Tuning an antibody Fv against beta-L-arabinobiosidase

The target was beta-L-arabinobiosidase (hypBA2) from Bifidobacterium longum subsp. longum: TNVDSASKSTTNVAKDADVTGTTYAEKDTNYPAKNAVDGKTVMESFWGTKGSENKTDTLNIKFKDGKQKIDDIRLYFYQSSSSQTISGYAEPANYKLEYQKDDGTWAPIADQVRTPNYAGANYNRIQFTPVETTTIRVTFTPQAGMAVGVKEIEAYNT

The starting Fv, with VH and VL each numbered sequentially, was: VH: QVQLVQSGAEVKKPGASVKVSCKAFGYTFTGHALHWVRQAPGQGLEWVGWINPNSGDTNYAQKFQGRVTMTRDTSISTAYMELSRLRSDDTAVYYCARVRWGYEAFDIWGQGTMVTVSS VL: DIQMTQSPSSVSASVGDRVTIACRASESISSYLNWYQQRPGKAPQLLIYAASRLQSGVPSRFSGSGSGTDFTLTINSLQPEDFATYYCQQSWYYPWTFGGGTKLEIK

Folding the sequences together gives this model.
């Protein structure tokens, strides 16, 4: 039997990942990048870009256990509502998924099947032809006048 | 076979509007973004904008903001682009094109619709 | 907006030749660079996506390379059906923008 294959298909390899290299300076937010990989999808545990002057911001995810084979990414966005004290957040207008190749350069994750097809309000599942990598990054284009909040990013080998 | 089929050529006067249709065949219409790209005679390609056929959400190039409207009818797998207050420099072939997620590329193009704006 | 500069604007070559077309982005677009072929009177067709990946059904004599700002389309062993105009296009940031095109004429 292939115990390793079954075991990896249930493990979120992005949990507790190194988020160094994420573009938004944490000094200006109460919502640091580590919140996107802490295993929590609750409303107030998210990486937030409010106050960022960047056109886009990139969440950088280096897997703590080194090189992993992945084919399934799950993204959970935070969005503000009129009943919440945290304002100015909506799902991004677009997000781009990339993996780091062995030579250190970045490539788009190709052949993606997204559910839903553009950024959904909360849960997004992205399935793709497997890649082997130590690091993924996601670059977000915000909606006009809004910031992006990422409650969690997960990565699996399914 | 996967294809996009567009409505026929149009001749319009300055100040009029035109509505071009794009019917999808052979794939799930709501599963891919649909973009519009135009090409003036003898010129290169210019991006107009896109529609998410599932939600109806749109994004337009700033140049066309306020003059272009993109819509769709999911029951007949058809997208539409309407351009108003036409000028002679809107004369172009208008293409619809499907985007595949991940590499953000136009993998299927309609045959194009010539729109001629002349006095 | 990201400006895409394509060179040369035209090239004449013989069947069997190797042709290289360059495309430069005004800022980094990672590998979000696509190449299209447009034959006279026809819609564009996708050749290369993600800088270097060959679209299904495209002959292997076409290849793409580059990342960041500098990209190249190469056609090896040019064939008569390769007479067309070639466009690069970035899909990194809206508005999506195209290069000015390279017209390839077969001698």
């Amino acid at each position: 039997t292939n115990v390793d294959s079954a075991s990896k298909s249930t493990t979120n390899v992005a949990k507790d990942a190194d988020v160094t290299g994420t573009t938004y300076a944490e000094k200006d937010t109460n919502y640091p990048a580590k919140n996107a990989v802490d295993g929590k999808t609750v409303m107030e545990s998210f990486w937030g870009t409010k106050g960022s002057e960047n056109k886009t911001d990139t969440l950088n995810i280096k897997f703590k256990d080194g090189k992993q084979k992945i084919d399934d990414i799950r993204l959970y966005f935070y969005q503000s509502s009129s009943s919440q004290t945290i304002s100015g957040y909506a799902e991004p207008a677009n997000y781009k998924l990339e993996y780091q190749k062995d030579d250190g350069t970045w490539a788009p994750i190709a052949d993606q099947v997204r559910t839903p097809n553009y950024a959904g309000a909360n849960y997004n599942r992205i399935q793709f032809t497997p890649v082997e990598t130590t690091t993924i990054r996601v670059t977000f284009t915000p909606q006009a006048g809004m910031a992006v909040g990422v409650k969690e990013i997960e990565a699996y080998n399914t | 076979q996967v294809q996009l089929v567009q409505s026929g050529a149009e001749v319009k006067k300055p100040g009029a509007s035109v509505k071009v249709s794009c019917k999808a065949f052979g794939y799930t219409f709501t599963g891919h973004a649909l973009h519009w790209v135009r090409q003036a005679p003898g010129q290169g390609l210019e991006w107009v904008g896109w529609i998410n056929p599932n939600s109806g959400d749109t994004n337009y190039a700033q140049k066309f903001q306020g003059r272009v409207t993109m819509t769709r009818d999911t029951s007949i797998s058809t997208a539409y682009m309407e351009l108003s207050r036409l000028r002679s420099d809107d004369t172009a072939v208008y293409y619809c094109a499907r985007v595949r997620w991940g590499y953000e590329a136009f993998d299927i193009w309609g045959q194009g619709t010539m729109v001629t704006v002349s006095s | 907006d990201i400006q895409m500069t394509q060179s040369p604007s035209s090239v004449s070559a013989s069947v069997g030749d190797r042709v290289t077309i360059a495309c430069r982005a005004s800022e980094s677009i990672s590998s979000y660079l696509n190449w299209y072929q447009q034959r006279p009177g026809k819609a564009p067709q996708l050749l290369i996506y993600a800088a270097s990946r060959l679209q299904s059904g495209v002959p292997s004599r076409f290849s793409g390379s580059g990342s960041g700002t500098d990209f190249t389309l190469t056609i090896n062993s040019l064939q008569p059906e390769d007479f067309a105009t070639y466009y690069c296009q970035q899909s990194w940031y809206y508005p999506w923008t195209f290069g000015g095109g390279t017209k390839l004429e077969i001698k």

All structures and binding effects described here, however plausible, were computed rather than measured.

In the first step, introducing VH p.Trp101Leu with VL p.Trp92Asp and p.Tyr94Met sharply lowered predicted binding. VH Trp101 in CDR-H3 had rested against target Arg114, Asn117 and Tyr118, and VL Trp92 in CDR-L3 against target Lys96 and Thr139. The variant could not be placed reliably, perhaps because it had lost both broad aromatic surfaces.

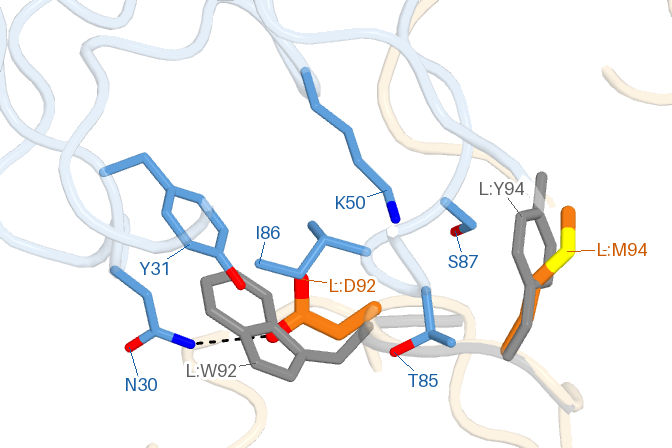
VL p.Trp92Asp and p.Tyr94Met near target Tyr31 and Ile86, with the old binder laid onto the new pose, old side chains gray, new ones orange and target residues blue. Throughout, dashed lines are the polar contacts of just the one model drawn; a bond that most other predictions lack is treated as absent in the text.

The variant with VH p.Arg100Ala and VL p.Tyr93Trp had far lower predicted affinity than the start, and its position on the target was uncertain. VH Arg100 had only grazed target Asp111, while VL Tyr93 had leaned on target Lys55 and Thr56. Tryptophan may have been too bulky there, though either substitution could have been responsible.

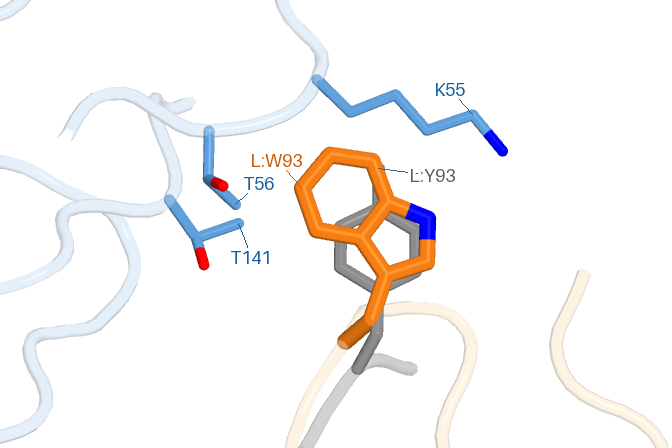
VL p.Tyr93Trp beside target Lys55, Thr56 and Thr141.

With VH p.Ala33Gly, p.Asp57Asn and p.Glu104Asp, the Fv was predicted to bind about as readily as the start. VH Asn57 in CDR-H2 hydrogen-bonded to target Gln143, and the shorter acid at VH 104 gained a hydrogen bond to target Asn94 and a salt bridge to Lys96. These polar additions brought no net benefit.

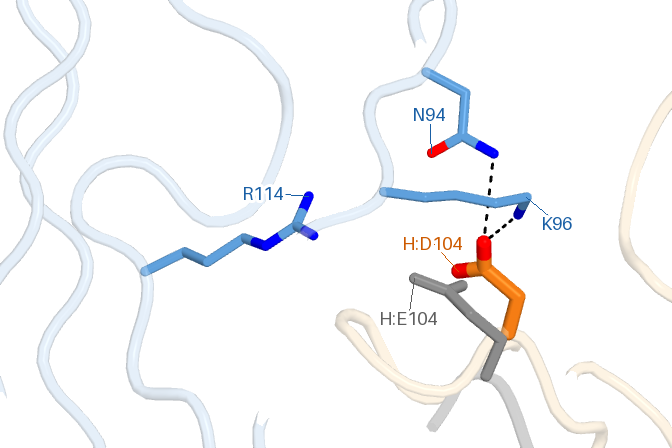
VH p.Glu104Asp with target Asn94, Lys96 and Arg114.

Introducing VH p.Asn54Tyr and p.Glu104Asp left predicted binding about the same. The new ring lay against target Tyr118, and the aspartate again paired with target Lys96, but the start remained the best design so far.

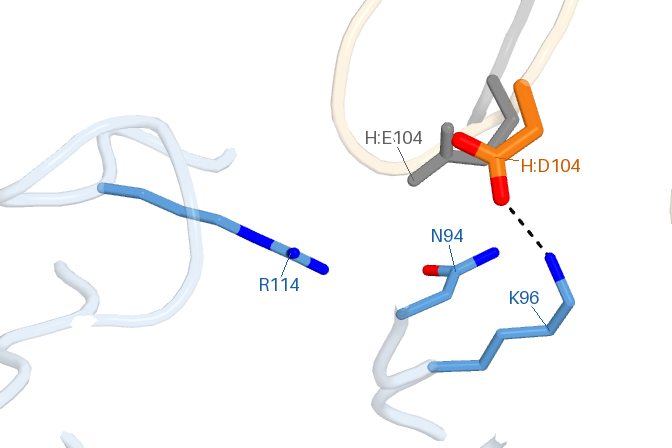
Target Asn94, Lys96 and Arg114 around VH p.Glu104Asp.

Combining VH p.Glu104Asp with VL p.Tyr93Thr and p.Trp96Tyr gave higher predicted affinity, and this became the best design so far. The new side chains only brushed the target. Elsewhere, VH Trp50 settled against target Ala93 and VH Tyr103 hydrogen-bonded to the backbone of target Ile109, so the gain may have come from a shift in fit. VH Asp57 also ended up near the like charge of target Glu91.

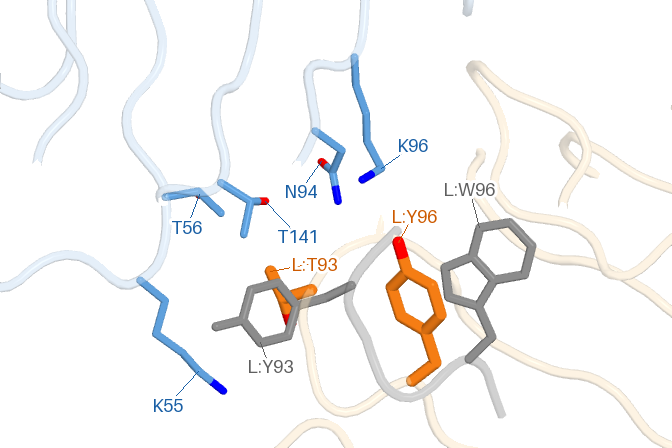
VL p.Tyr93Thr and p.Trp96Tyr with target Lys55, Thr56, Asn94 and Lys96.

Adding VH p.Asp57Asn, VH p.Arg100Tyr and VL p.Ser28Glu gave an Fv expected to bind about as readily as that design. Neutral VH Asn57 removed the close pairing of negative charges and hydrogen-bonded to target Gln143, while the other new residues made no lasting contact. The set was not kept.

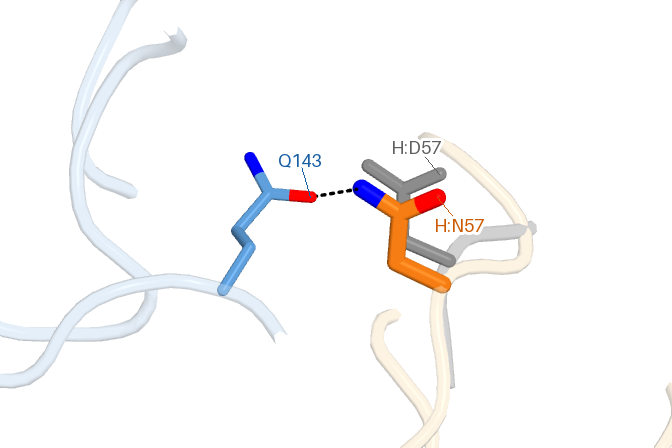
VH p.Asp57Asn beside target Gln143.

Introducing VH p.Asp57Asn with p.Val99Leu left predicted binding essentially unchanged, and the pair was dropped. VH Asn57 again reached target Gln143, and VH Leu99 stayed off the interface. VH Asp104 gained polar contacts while VH Tyr103 lost its bond to target Ile109, possibly an even trade.

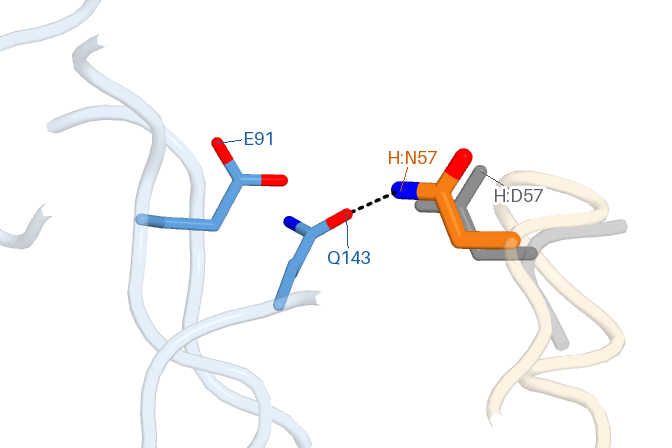
VH p.Asp57Asn with target Glu91 and Gln143.

The variant with VH p.Ala33Ser and p.Asp57Asn had similar predicted affinity to the best design so far and was set aside. VH 33 in CDR-H1 bonded to target Tyr118 through its own backbone, which serine could do as well as alanine. The bond from VH Asn57 to target Gln143 recurred.

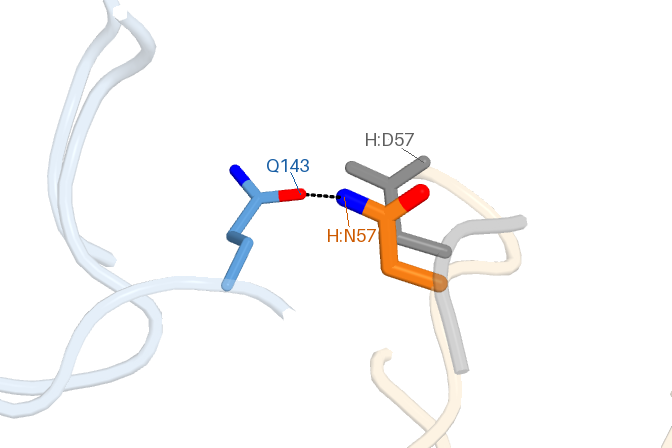
Target Gln143 next to VH p.Asp57Asn.

With VH p.Asp57Thr, VH p.Tyr103Trp and VL p.Arg53His, the Fv was predicted to bind less readily. Tryptophan, which has no hydroxyl, kept tyrosine's contact with target Pro108 but lost its hydrogen bonds to the target backbone at Ile109 and Asp111. In CDR-L2, histidine gave up arginine's salt bridge to target Asp111, although VH Arg100 formed one instead. Either loss could have contributed.

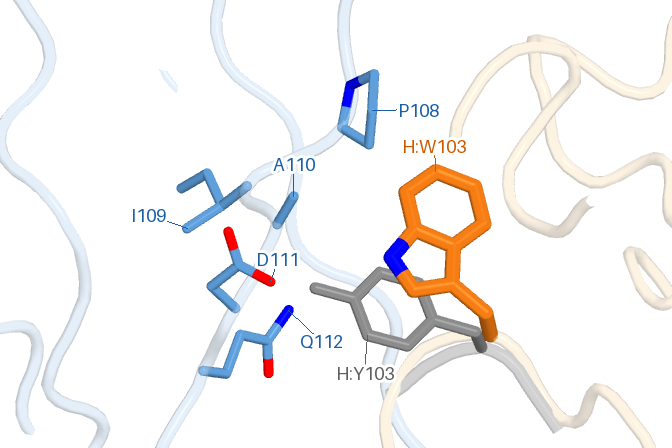
VH p.Tyr103Trp along target Pro108 to Gln112.

Introducing VH p.Ala33Ser, p.Asp57Asn, p.Arg100Tyr and p.Trp101Tyr slightly raised predicted binding, and all were carried forward. The smaller ring at VH 101 still lay against target Asn117 and Tyr118. VH Asn57 replaced a likely repulsion with its bond to target Gln143, while VH 33 lost its backbone bond. No single substitution could be credited.

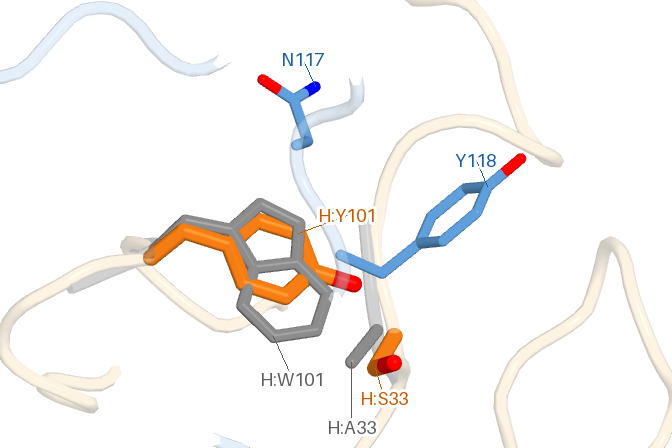
VH p.Trp101Tyr and p.Ala33Ser near target Asn117 and Tyr118.

The variant with VH p.Tyr101His and p.Gly102Ala had similar predicted affinity to this new design and was not adopted. Histidine preserved the ring contacts, and alanine's methyl group met target Gln112. Losing the salt bridge from VL Arg53 to target Asp111 may have offset that.

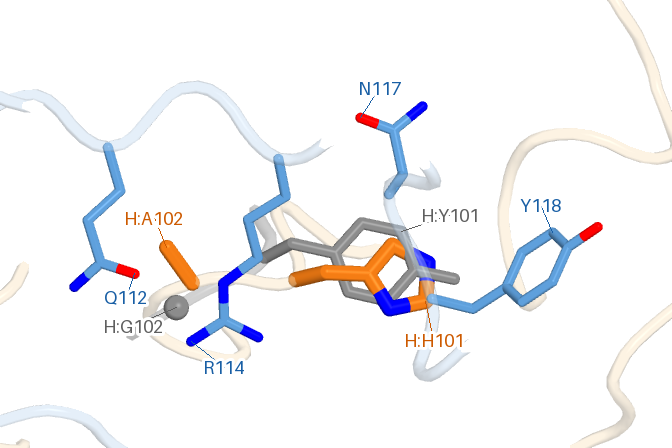
VH p.Tyr101His and p.Gly102Ala with target Gln112, Arg114, Asn117 and Tyr118.

With the reversions VH p.Ser33Ala and p.Tyr101Trp plus VL p.Ala50Tyr, the Fv was predicted to bind far less readily. VL Tyr50 hydrogen-bonded to target Glu98 and pressed on Ala107 and Pro108, but VL Ser31 and Tyr32 came off that proline, and VH Tyr103 lost its bond to target Ile109. Since the restored residues had been tolerated earlier, crowding by VL Tyr50 seemed the likeliest cause, though it was never tested alone.

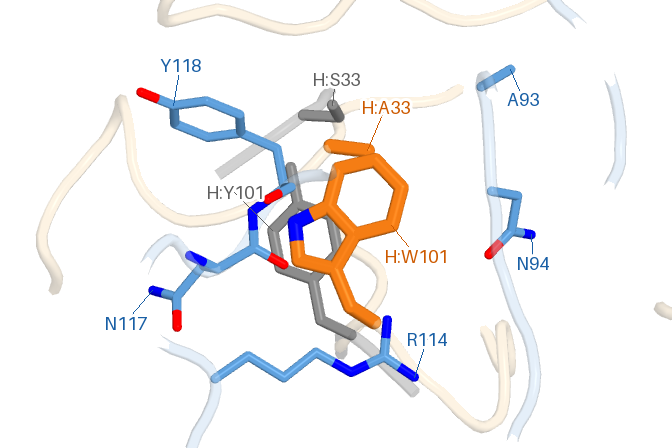
VH p.Tyr101Trp and p.Ser33Ala near target Asn94, Arg114, Asn117 and Tyr118.

Introducing VH p.Tyr101His and p.Gly102Ala with VL p.Thr93Tyr slightly raised predicted binding, giving a new best design so far. Where threonine had only skimmed target Thr56, the restored tyrosine spread across Lys55, Thr56 and Thr141. VH Tyr100 and Tyr103 also gained hydrogen bonds to the backbone of target Gln112. The VH pair alone had been neutral, which pointed to VL Tyr93 as the useful addition in this setting.

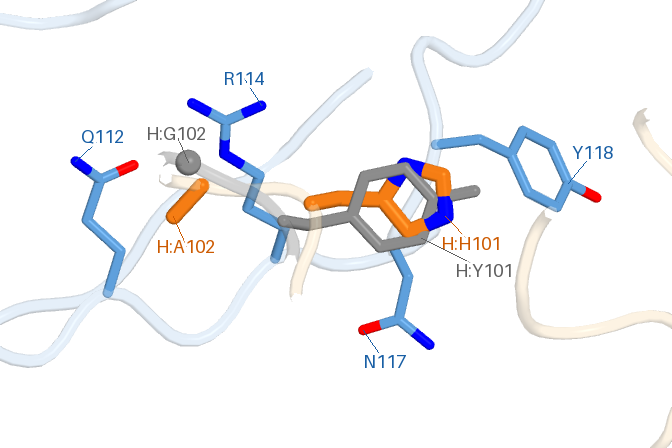
Target Gln112, Arg114, Asn117 and Tyr118 around VH p.Tyr101His and p.Gly102Ala.

The variant with VH p.Gly31Thr and p.Asn52Val had lower predicted affinity. Both positions kept their contacts, but VH His32 and Asn57 lost hydrogen bonds to target Asn117 and Gln143, respectively, and VH Asn54 no longer rested on target Tyr118. The beta-branched side chains may have disturbed their loops.

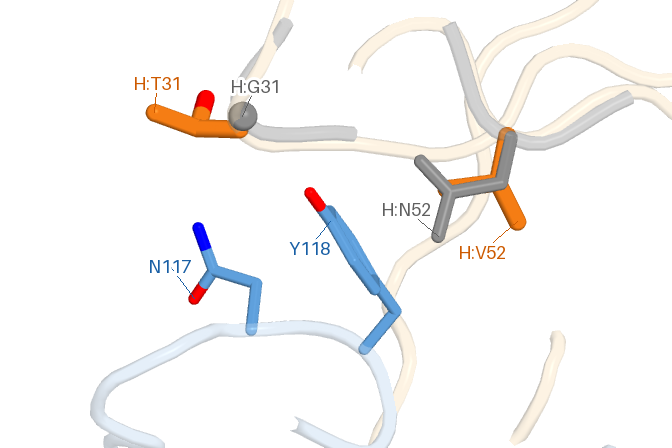
VH p.Gly31Thr and p.Asn52Val beside target Asn117 and Tyr118.

The overall best came from the thirteenth step and was predicted to bind far better than the start, with a confidently modelled interface. It carried VH p.Ala33Ser, p.Asp57Asn, p.Arg100Tyr, p.Trp101His, p.Gly102Ala and p.Glu104Asp, plus VL p.Trp96Tyr.

Its sequence was: VH: QVQLVQSGAEVKKPGASVKVSCKAFGYTFTGHSLHWVRQAPGQGLEWVGWINPNSGNTNYAQKFQGRVTMTRDTSISTAYMELSRLRSDDTAVYYCARVYHAYDAFDIWGQGTMVTVSS VL: DIQMTQSPSSVSASVGDRVTIACRASESISSYLNWYQQRPGKAPQLLIYAASRLQSGVPSRFSGSGSGTDFTLTINSLQPEDFATYYCQQSWYYPYTFGGGTKLEIK

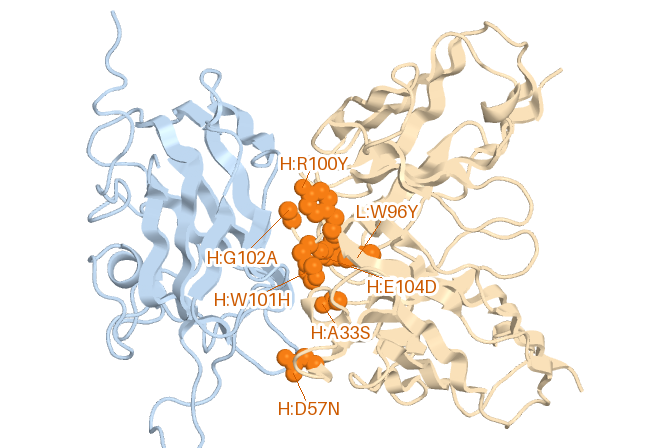
The final complex, with the target pale blue, the binder pale orange and side chains that differ from the start as orange spheres.

The predictions favored aromatic side chains across this interface: a ring at VH 101 against target Asn117 and Tyr118, VL Tyr32 and Trp92 around target Lys96, and VL Tyr93 over target Lys55, Thr56 and Thr141. They also favored, in combination, tyrosines at VH 100 and 103 for exposed target backbone, VL Tyr96 for target Asn94, positive VL Arg53 opposite target Asp111, and neutral VH Asn57 beside target Gln143. Judging from grouped substitutions, they disfavored removing the rings at VH 101 and VL 92, tryptophan at VH 103 or VL 93, bulk at VL 50, and beta-branching at VH 31 and 52.